The target is a helix-turn-helix protein from Pseudomonas.

Target sequence: MDVKQAFGIALRNARKRQKLTQEDFSIVSSRTYLSCLERGTKAVSLEKVVELTERLGIHPLALIVETFLVIDPGLDLEQLVDSVKSEMKKPS

Starting nanobody, numbered sequentially along the chain: QVQLVESGGGLVQPGGSLRLSCAASGFIADFPLSSWVRQAPGEGFEWVSSIDFDGDTYDGDSAKGRFTTSRDDAKNTLYLQMSNLQPEDTGVYYCATLQYDSKKGFSRSWGQGTQVTVSS

Folding the sequences together gives this model.
């Protein structure tokens, strides 16, 4: 599964968990653009991720982490988080 | 903790069909993503297909045109309908799910797998 498809799935799942419709994002992004993101037909910018997650009420990294959990069936959340922590705190 | 049990594997001739089932202990319609993954003898895991929260399906290259993923929410069961099976489809087929719980967050479960053997 490519990253655009995985992001689209993650975005739709996060939106539905918050009981929001695509129309609820109309102030920040068009309904057509949101549909493209959720179907994985358009790439997303980091700035757009920040805007979307502000509306969702979640941290931008939470949406990105969910995206990678969607991509890799063998990856779990603790393994991913531990990997990121290890890279950020590696002694040189 | 969600438990997954695959069934429906077996021996089939080339060109044949099988329907795999994955029975879940949790409510499968609440899963952000459910996937079929396979492993041939001596090889790594290959993504076969996925179905999301809304019932939309995503197919890997090996599944396109031959395999159909579906879900029966009333039975809490994920299906893989395989047609035109070939020897290269031989392997152990697993279902894997990504779950979300509002208190515990994300977790993942795998089944034990079901053997599919395609040979004359």
């Amino acid at each position: 599964m490519d990253v655009k498809q995985a992001f689209g799935i993650a975005l739709r799942n996060a939106r539905k968990r918050q009981k929001l419709t695509q129309e609820d994002f109309s102030i920040v992004s068009s309904r057509t653009y949101l549909s493209c993101l959720e179907r994985g037909t358009k790439a997303v910018s980091l700035e757009k991720v920040v805007e979307l997650t502000e509306r969702l009420g979640i941290h931008p990294l939470a949406l990105i982490v969910e995206t990678f959990l969607v991509i890799d069936p063998g990856l779990d959340l603790e393994q991913l988080v531990d990997s990121v922590k290890s890279e950020m705190k590696k002694p040189s | 903790q969600v438990q997954l049990v695959e069934s429906g594997g077996g021996l089939v001739q080339p060109g044949g069909s099988l329907r795999l089932s994955c029975a879940a202990s949790g409510f499968i319609a609440d899963f952000p993503l459910s996937s079929w993954v396979r492993q041939a003898p001596g090889e790594g895991f290959e993504w076969v297909s996925s179905i999301d929260f809304d019932g939309d399906t995503y197919d890997g290259d090996s599944a396109k045109g031959r395999f159909t993923t579906s879900r029966d929410d009333a039975k809490n069961t994920l299906y893989l309908q395989m047609s035109n099976l070939q020897p290269e489809d031989t392997g152990v087929y697993y279902c894997a799910t990504l779950q979300y719980d509002s208190k515990k967050g994300f977790s993942r479960s795998w089944g034990q797998g079901t053997q599919v053997t395609v040979s004359s």

Every structure and binding outcome here is computed, and none has been measured.

## Trial 1

Binder P32, in CDR1, grazes target I9 and N13, while D52, in CDR2, forms a salt bridge with target R12. Is P32I+D52N better, worse or a tie?

Prediction: Better, and both edits are kept. I32 packs against N13, while N52 gives up the salt bridge and only brushes I9. Improved packing may outweigh the lost charge pair, though the edits are not separated here.

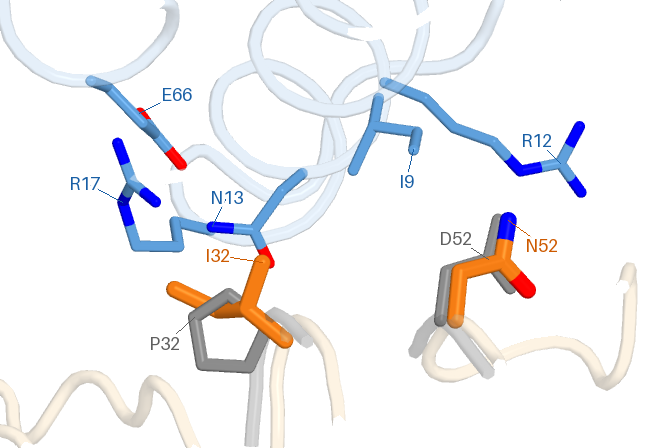
P32I+D52N near target I9, R12 and N13, with old side chains gray, new ones orange and target residues blue. Here and below, any dashes link polar atoms that lie close in one sampled model; the description keeps to bonds found in a majority of the models.

## Trial 2

Binder D54 forms a salt bridge with target R12. In CDR3, R108 hydrogen-bonds to the target backbone at L69, D72, P73 and L75. Is D54N+R108A good or bad for binding?

Prediction: Very bad, and the pair is dropped. The variant has no reliable pose. Asparagine lacks the charge and alanine cannot reach the backbone, so either loss could be responsible.

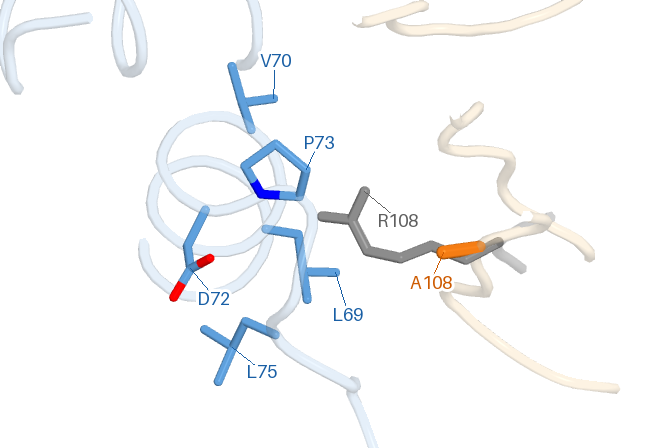
R108A overlaid on the earlier design's pose, near target L69, D72, P73 and L75.

## Trial 3

Binder Y58, in CDR2, lies against target M1, Q5 and I9, and L98, in CDR3, against target L69 and V70. How would binding shift with Y58N+L98I?

Prediction: It would likely weaken sharply, so neither edit stays. The binder's placement becomes uncertain. Losing the broad ring, or moving the branch point at 98, may spoil hydrophobic packing.

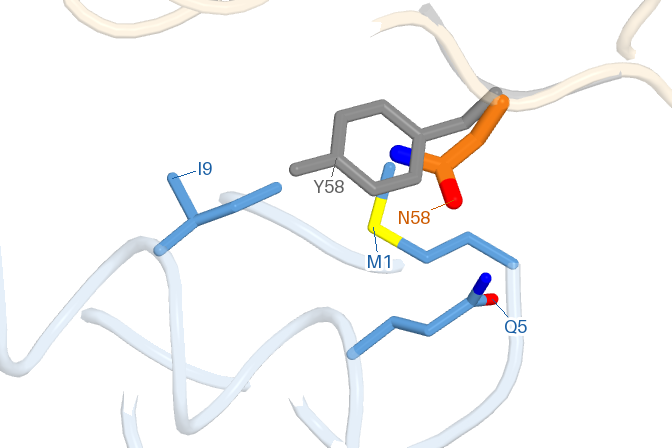
Y58N overlaid on the earlier design's pose, near target M1, Q5 and I9.

## Trial 4

Binder L33 touches target M1 and V70, and Y100 rests on target R17. What does L33V+Y100N do to binding?

Prediction: It boosts binding, and both edits carry forward. V33 keeps only V70, while N100 hydrogen-bonds to target N13 and R17. A small amide plausibly suits this polar patch better than a ring, though valine may also contribute.

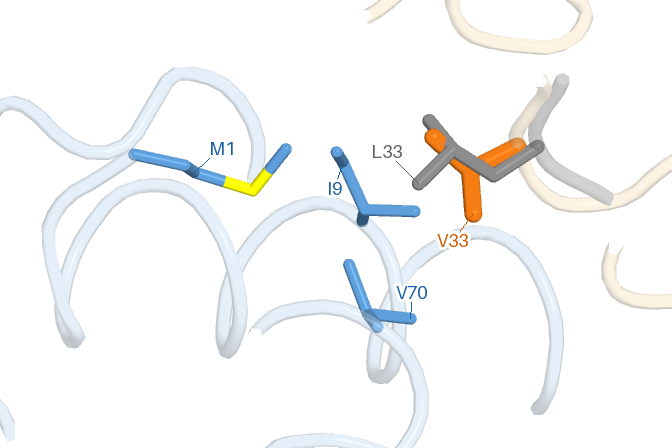
L33V near target M1, I9 and V70.

## Trial 5

In the binder's CDR1, F31 has no lasting target contact, and S35 touches target P73. Does F31I+S35F come out better, worse or tied?

Prediction: Better, making it the best design so far. I31 also makes no steady contact, while F35 covers target V70 as well as P73. Filling this nonpolar spot is the likelier cause, even though binder W110 loses its hydrogen bond to the P73 backbone.

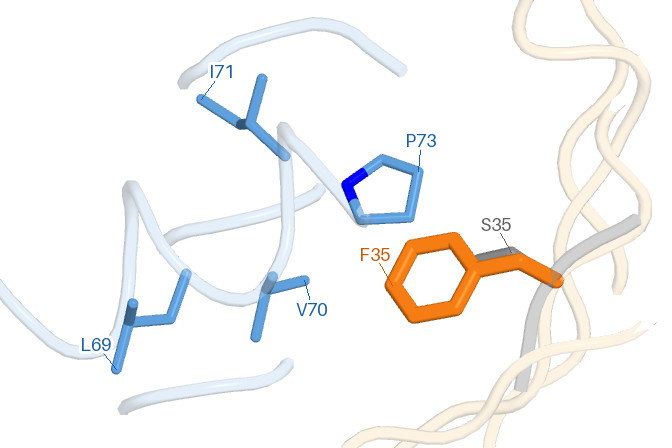
S35F near target V70 and P73.

## Trial 6

Binder I32 sits against target N13, and N52 now packs on target I9. Would I32L+N52L be good or bad?

Prediction: Very bad, and it is set aside. L32 keeps N13 and L52 adds target R12, but binder V33 and L98 lose target V70, and D54 packs less against R12. The new shapes may push neighboring residues out of place.

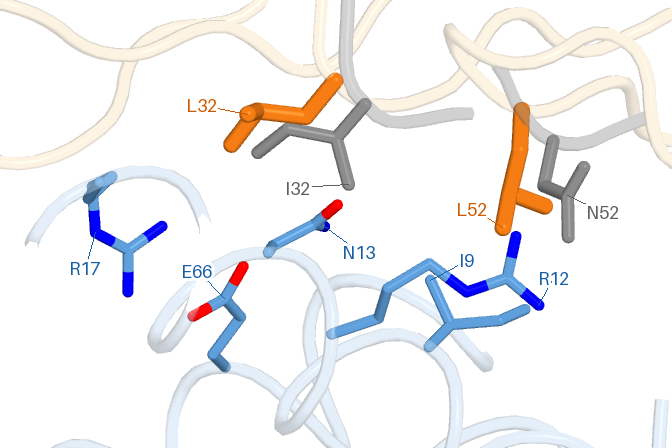
I32L+N52L near target I9, R12 and N13.

## Trial 7

In CDR3, binder K104 skims target L77, and F106 lies on target R17, E66 and L69. How would binding respond to K104L+F106L?

Prediction: It would probably not shift, and the best design so far stands. L104 has no steady contact, and L106 keeps only E66. Binder R108 gains packing on L69, perhaps compensating, while D54 loses some on R12.

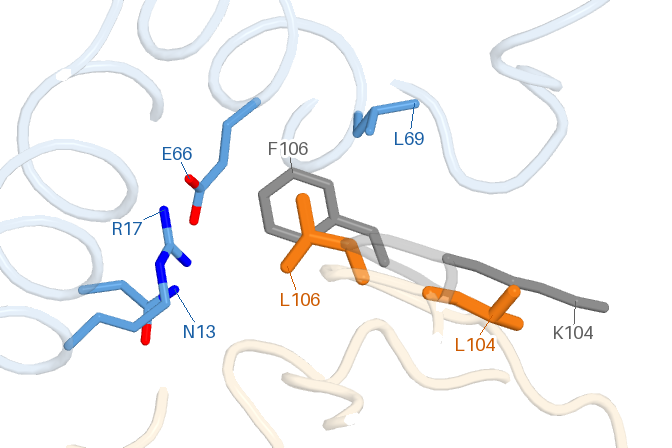
K104L+F106L near target R17, E66 and L69.

## Trial 8

Binder F106 again starts out against target R17, E66 and L69. What does F106V alone do to binding?

Prediction: It leaves binding about as is, and is not adopted. Valine scarcely reaches those residues. Binder W47 gains target P73 as W110 loses it, and D54 packs less on R12. The phenylalanine's contacts apparently add little.

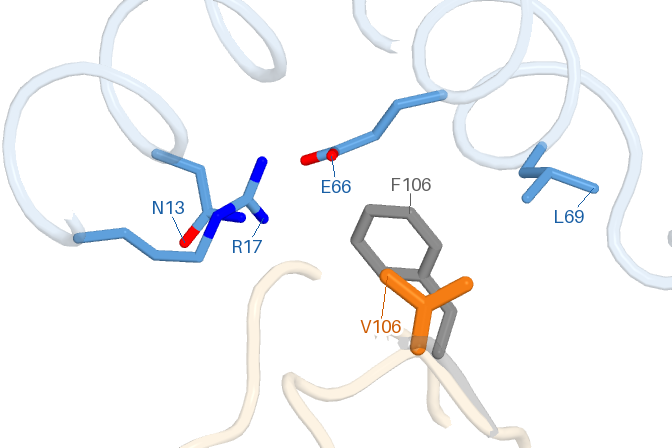
F106V near target R17, E66 and L69.

## Trial 9

Binder F35 covers target V70 and P73, and L98 touches target L69 and V70. Better, worse or a tie for F35Y+L98F?

Prediction: A tie, so neither edit is kept. Y35 adds a hydrogen bond to the V70 backbone and F98 extends to target E66, but binder V33 loses V70. The gains and the loss may cancel.

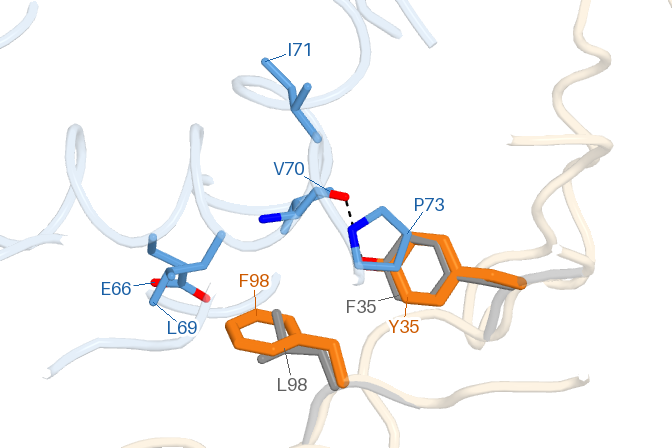
F35Y+L98F near target E66, L69, V70 and P73.

## Trial 10

Binder S50, in CDR2, grazes target M1, and R108 bonds to the target backbone at L69, D72, P73 and L75. Is S50V+R108F good or bad for binding?

Prediction: Very bad, and it is discarded. No trustworthy pose emerges. A phenyl ring cannot donate arginine's hydrogen bonds, a plausible cause, although V50 may share the blame.

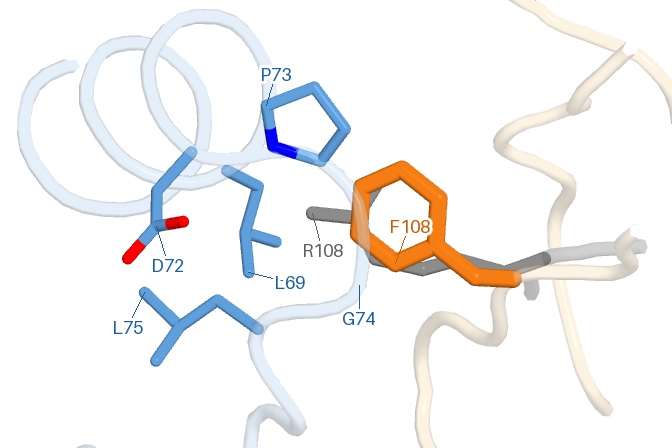
R108F near target L69, D72, P73 and L75.

## Trial 11

The ring of binder F35 packs against target V70 and P73. How would binding shift with F35Y alone?

Prediction: It would probably stay about the same, so F35 remains. Tyrosine keeps the packing and bonds to the V70 backbone. Binder R108 gains packing on target L75, while N100 loses it on R17. The new bond may merely repay the cost of taking a hydroxyl out of water.

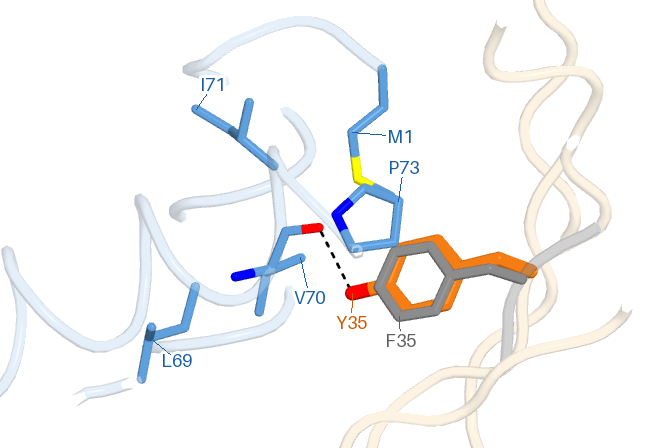
F35Y near target V70 and P73.

## Trial 12

Binder F35 rests on target V70 and P73, and D54 pairs with target R12. How does F35M+D54N change binding?

Prediction: It erodes binding, and is not kept. M35 holds only P73, binder V33 also loses V70, and N54 hardly meets R12, though R108 gains packing on target L75. Thinner cover on V70, the missing salt bridge or both could explain the decline.

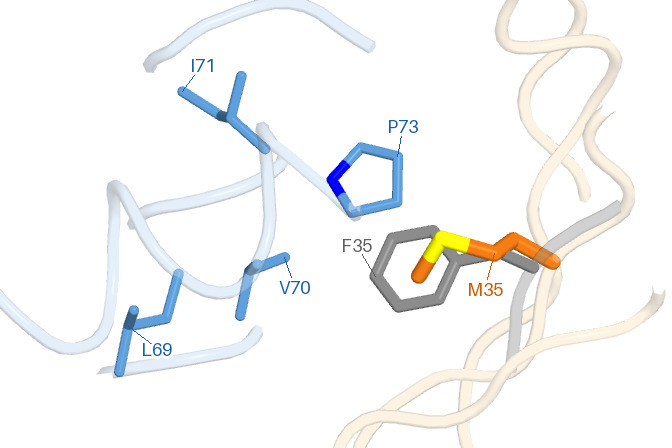
F35M near target V70 and P73.

## Trial 13

Binder F106 contacts target R17, E66 and L69. Is F106W better, worse or a tie?

Prediction: Better, and it becomes the best design so far. W106 leaves R17, packs against target V65, E66, L69 and L77, and hydrogen-bonds to E66. Since smaller residues made little difference, the gain probably comes from the indole's extra reach and its NH donor.

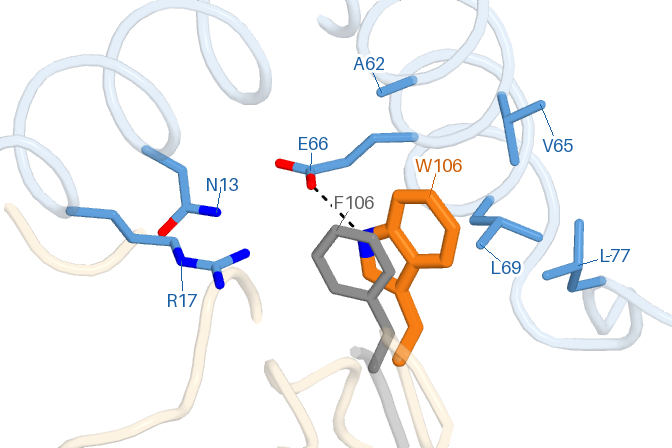
F106W near target V65, E66, L69 and L77.

## Trial 14

Binder F53, in CDR2, lies across target R12, N13 and K16, while R108 bonds to the target backbone at L69, D72, P73 and L75. Good or bad: F53N+R108Y?

Prediction: Very bad, so both edits are dropped. N53 only brushes N13, and binder N100 loses its bond to that residue. Y108 packs more widely but keeps backbone bonds only to L69 and D72. Extra packing seemingly cannot make up for the combined losses.

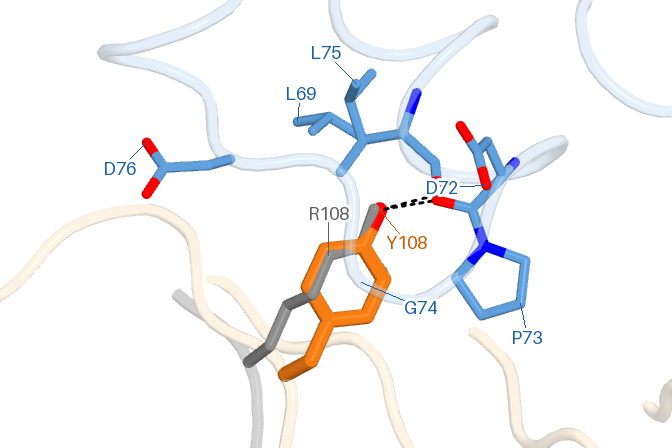
R108Y near target L69, D72, P73, G74 and L75.

## Trial 15

Binder F53 spans target R12, N13 and K16, and L98 meets target L69 and V70. Which way would binding move with F53L+L98V?

Prediction: It would likely weaken, and the pair is not adopted. L53 just grazes N13, and V98 just grazes L69. Both smaller side chains probably leave gaps, which new contacts from binder I32 to target E66 and from V33 to target I9 do not offset.

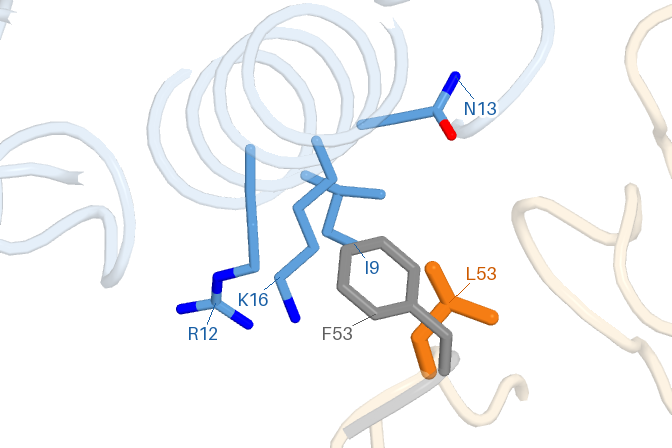
F53L near target R12, N13 and K16.

## Trial 16

Binder I32 packs against target N13. What does I32P do to binding?

Prediction: It erodes binding severely, so I32 stays. Proline still touches N13, but binder V33 loses target V70, N52 loses I9, and N100 loses its bond to N13. Proline's constrained backbone may reshape CDR1 and disturb the adjacent loops.

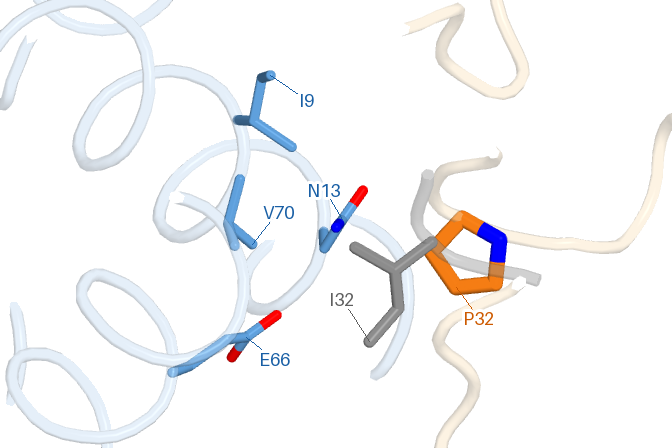
I32P near target I9, N13 and V70.

## What the target wants

The best design overall comes from trial 13 and carries F31I+P32I+L33V+S35F+D52N+Y100N+F106W. It is predicted to bind far better than the start, with a confidently modelled interface.

Final sequence: QVQLVESGGGLVQPGGSLRLSCAASGFIADIIVSFWVRQAPGEGFEWVSSINFDGDTYDGDSAKGRFTTSRDDAKNTLYLQMSNLQPEDTGVYYCATLQNDSKKGWSRSWGQGTQVTVSS

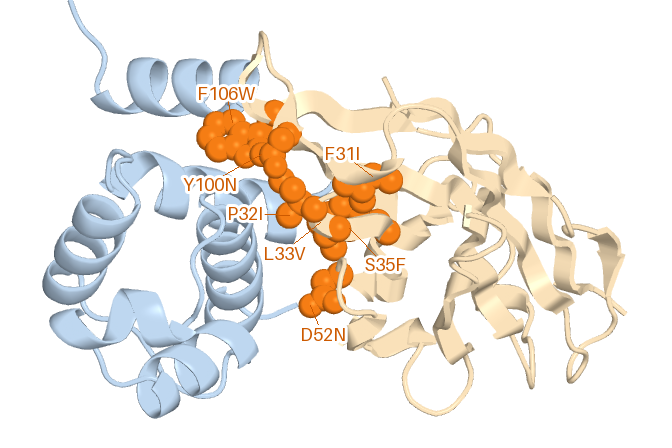
The final complex, with the target pale blue, the binder pale orange and side chains that differ from the start as orange spheres.

The predictions favor hydrophobic cover over target L69, V70 and P73, supplied by binder V33, L98 and a ring at 35, with framework V37 and W110 alongside. Phenylalanine and tyrosine do equally well at 35. At 106 they favor tryptophan, which reaches target V65 and L77 and bonds to E66.

Along the target's first helix, they favor binder I32 against N13, small amides at 52 and 100, rings at 53 and 58, and an aspartate at 54 facing R12. At 108 they favor arginine, whose guanidinium bonds to the target backbone between L69 and L75. Apart from I32, these preferences rest on paired edits and are less certain.

The predictions argue against proline at 32, leucines at 32 and 52 together, and smaller side chains at 53 and 98 together. Every variant lacking R108 also fares far worse. An added contact is no guarantee of a predicted gain, especially when neighboring residues lose theirs.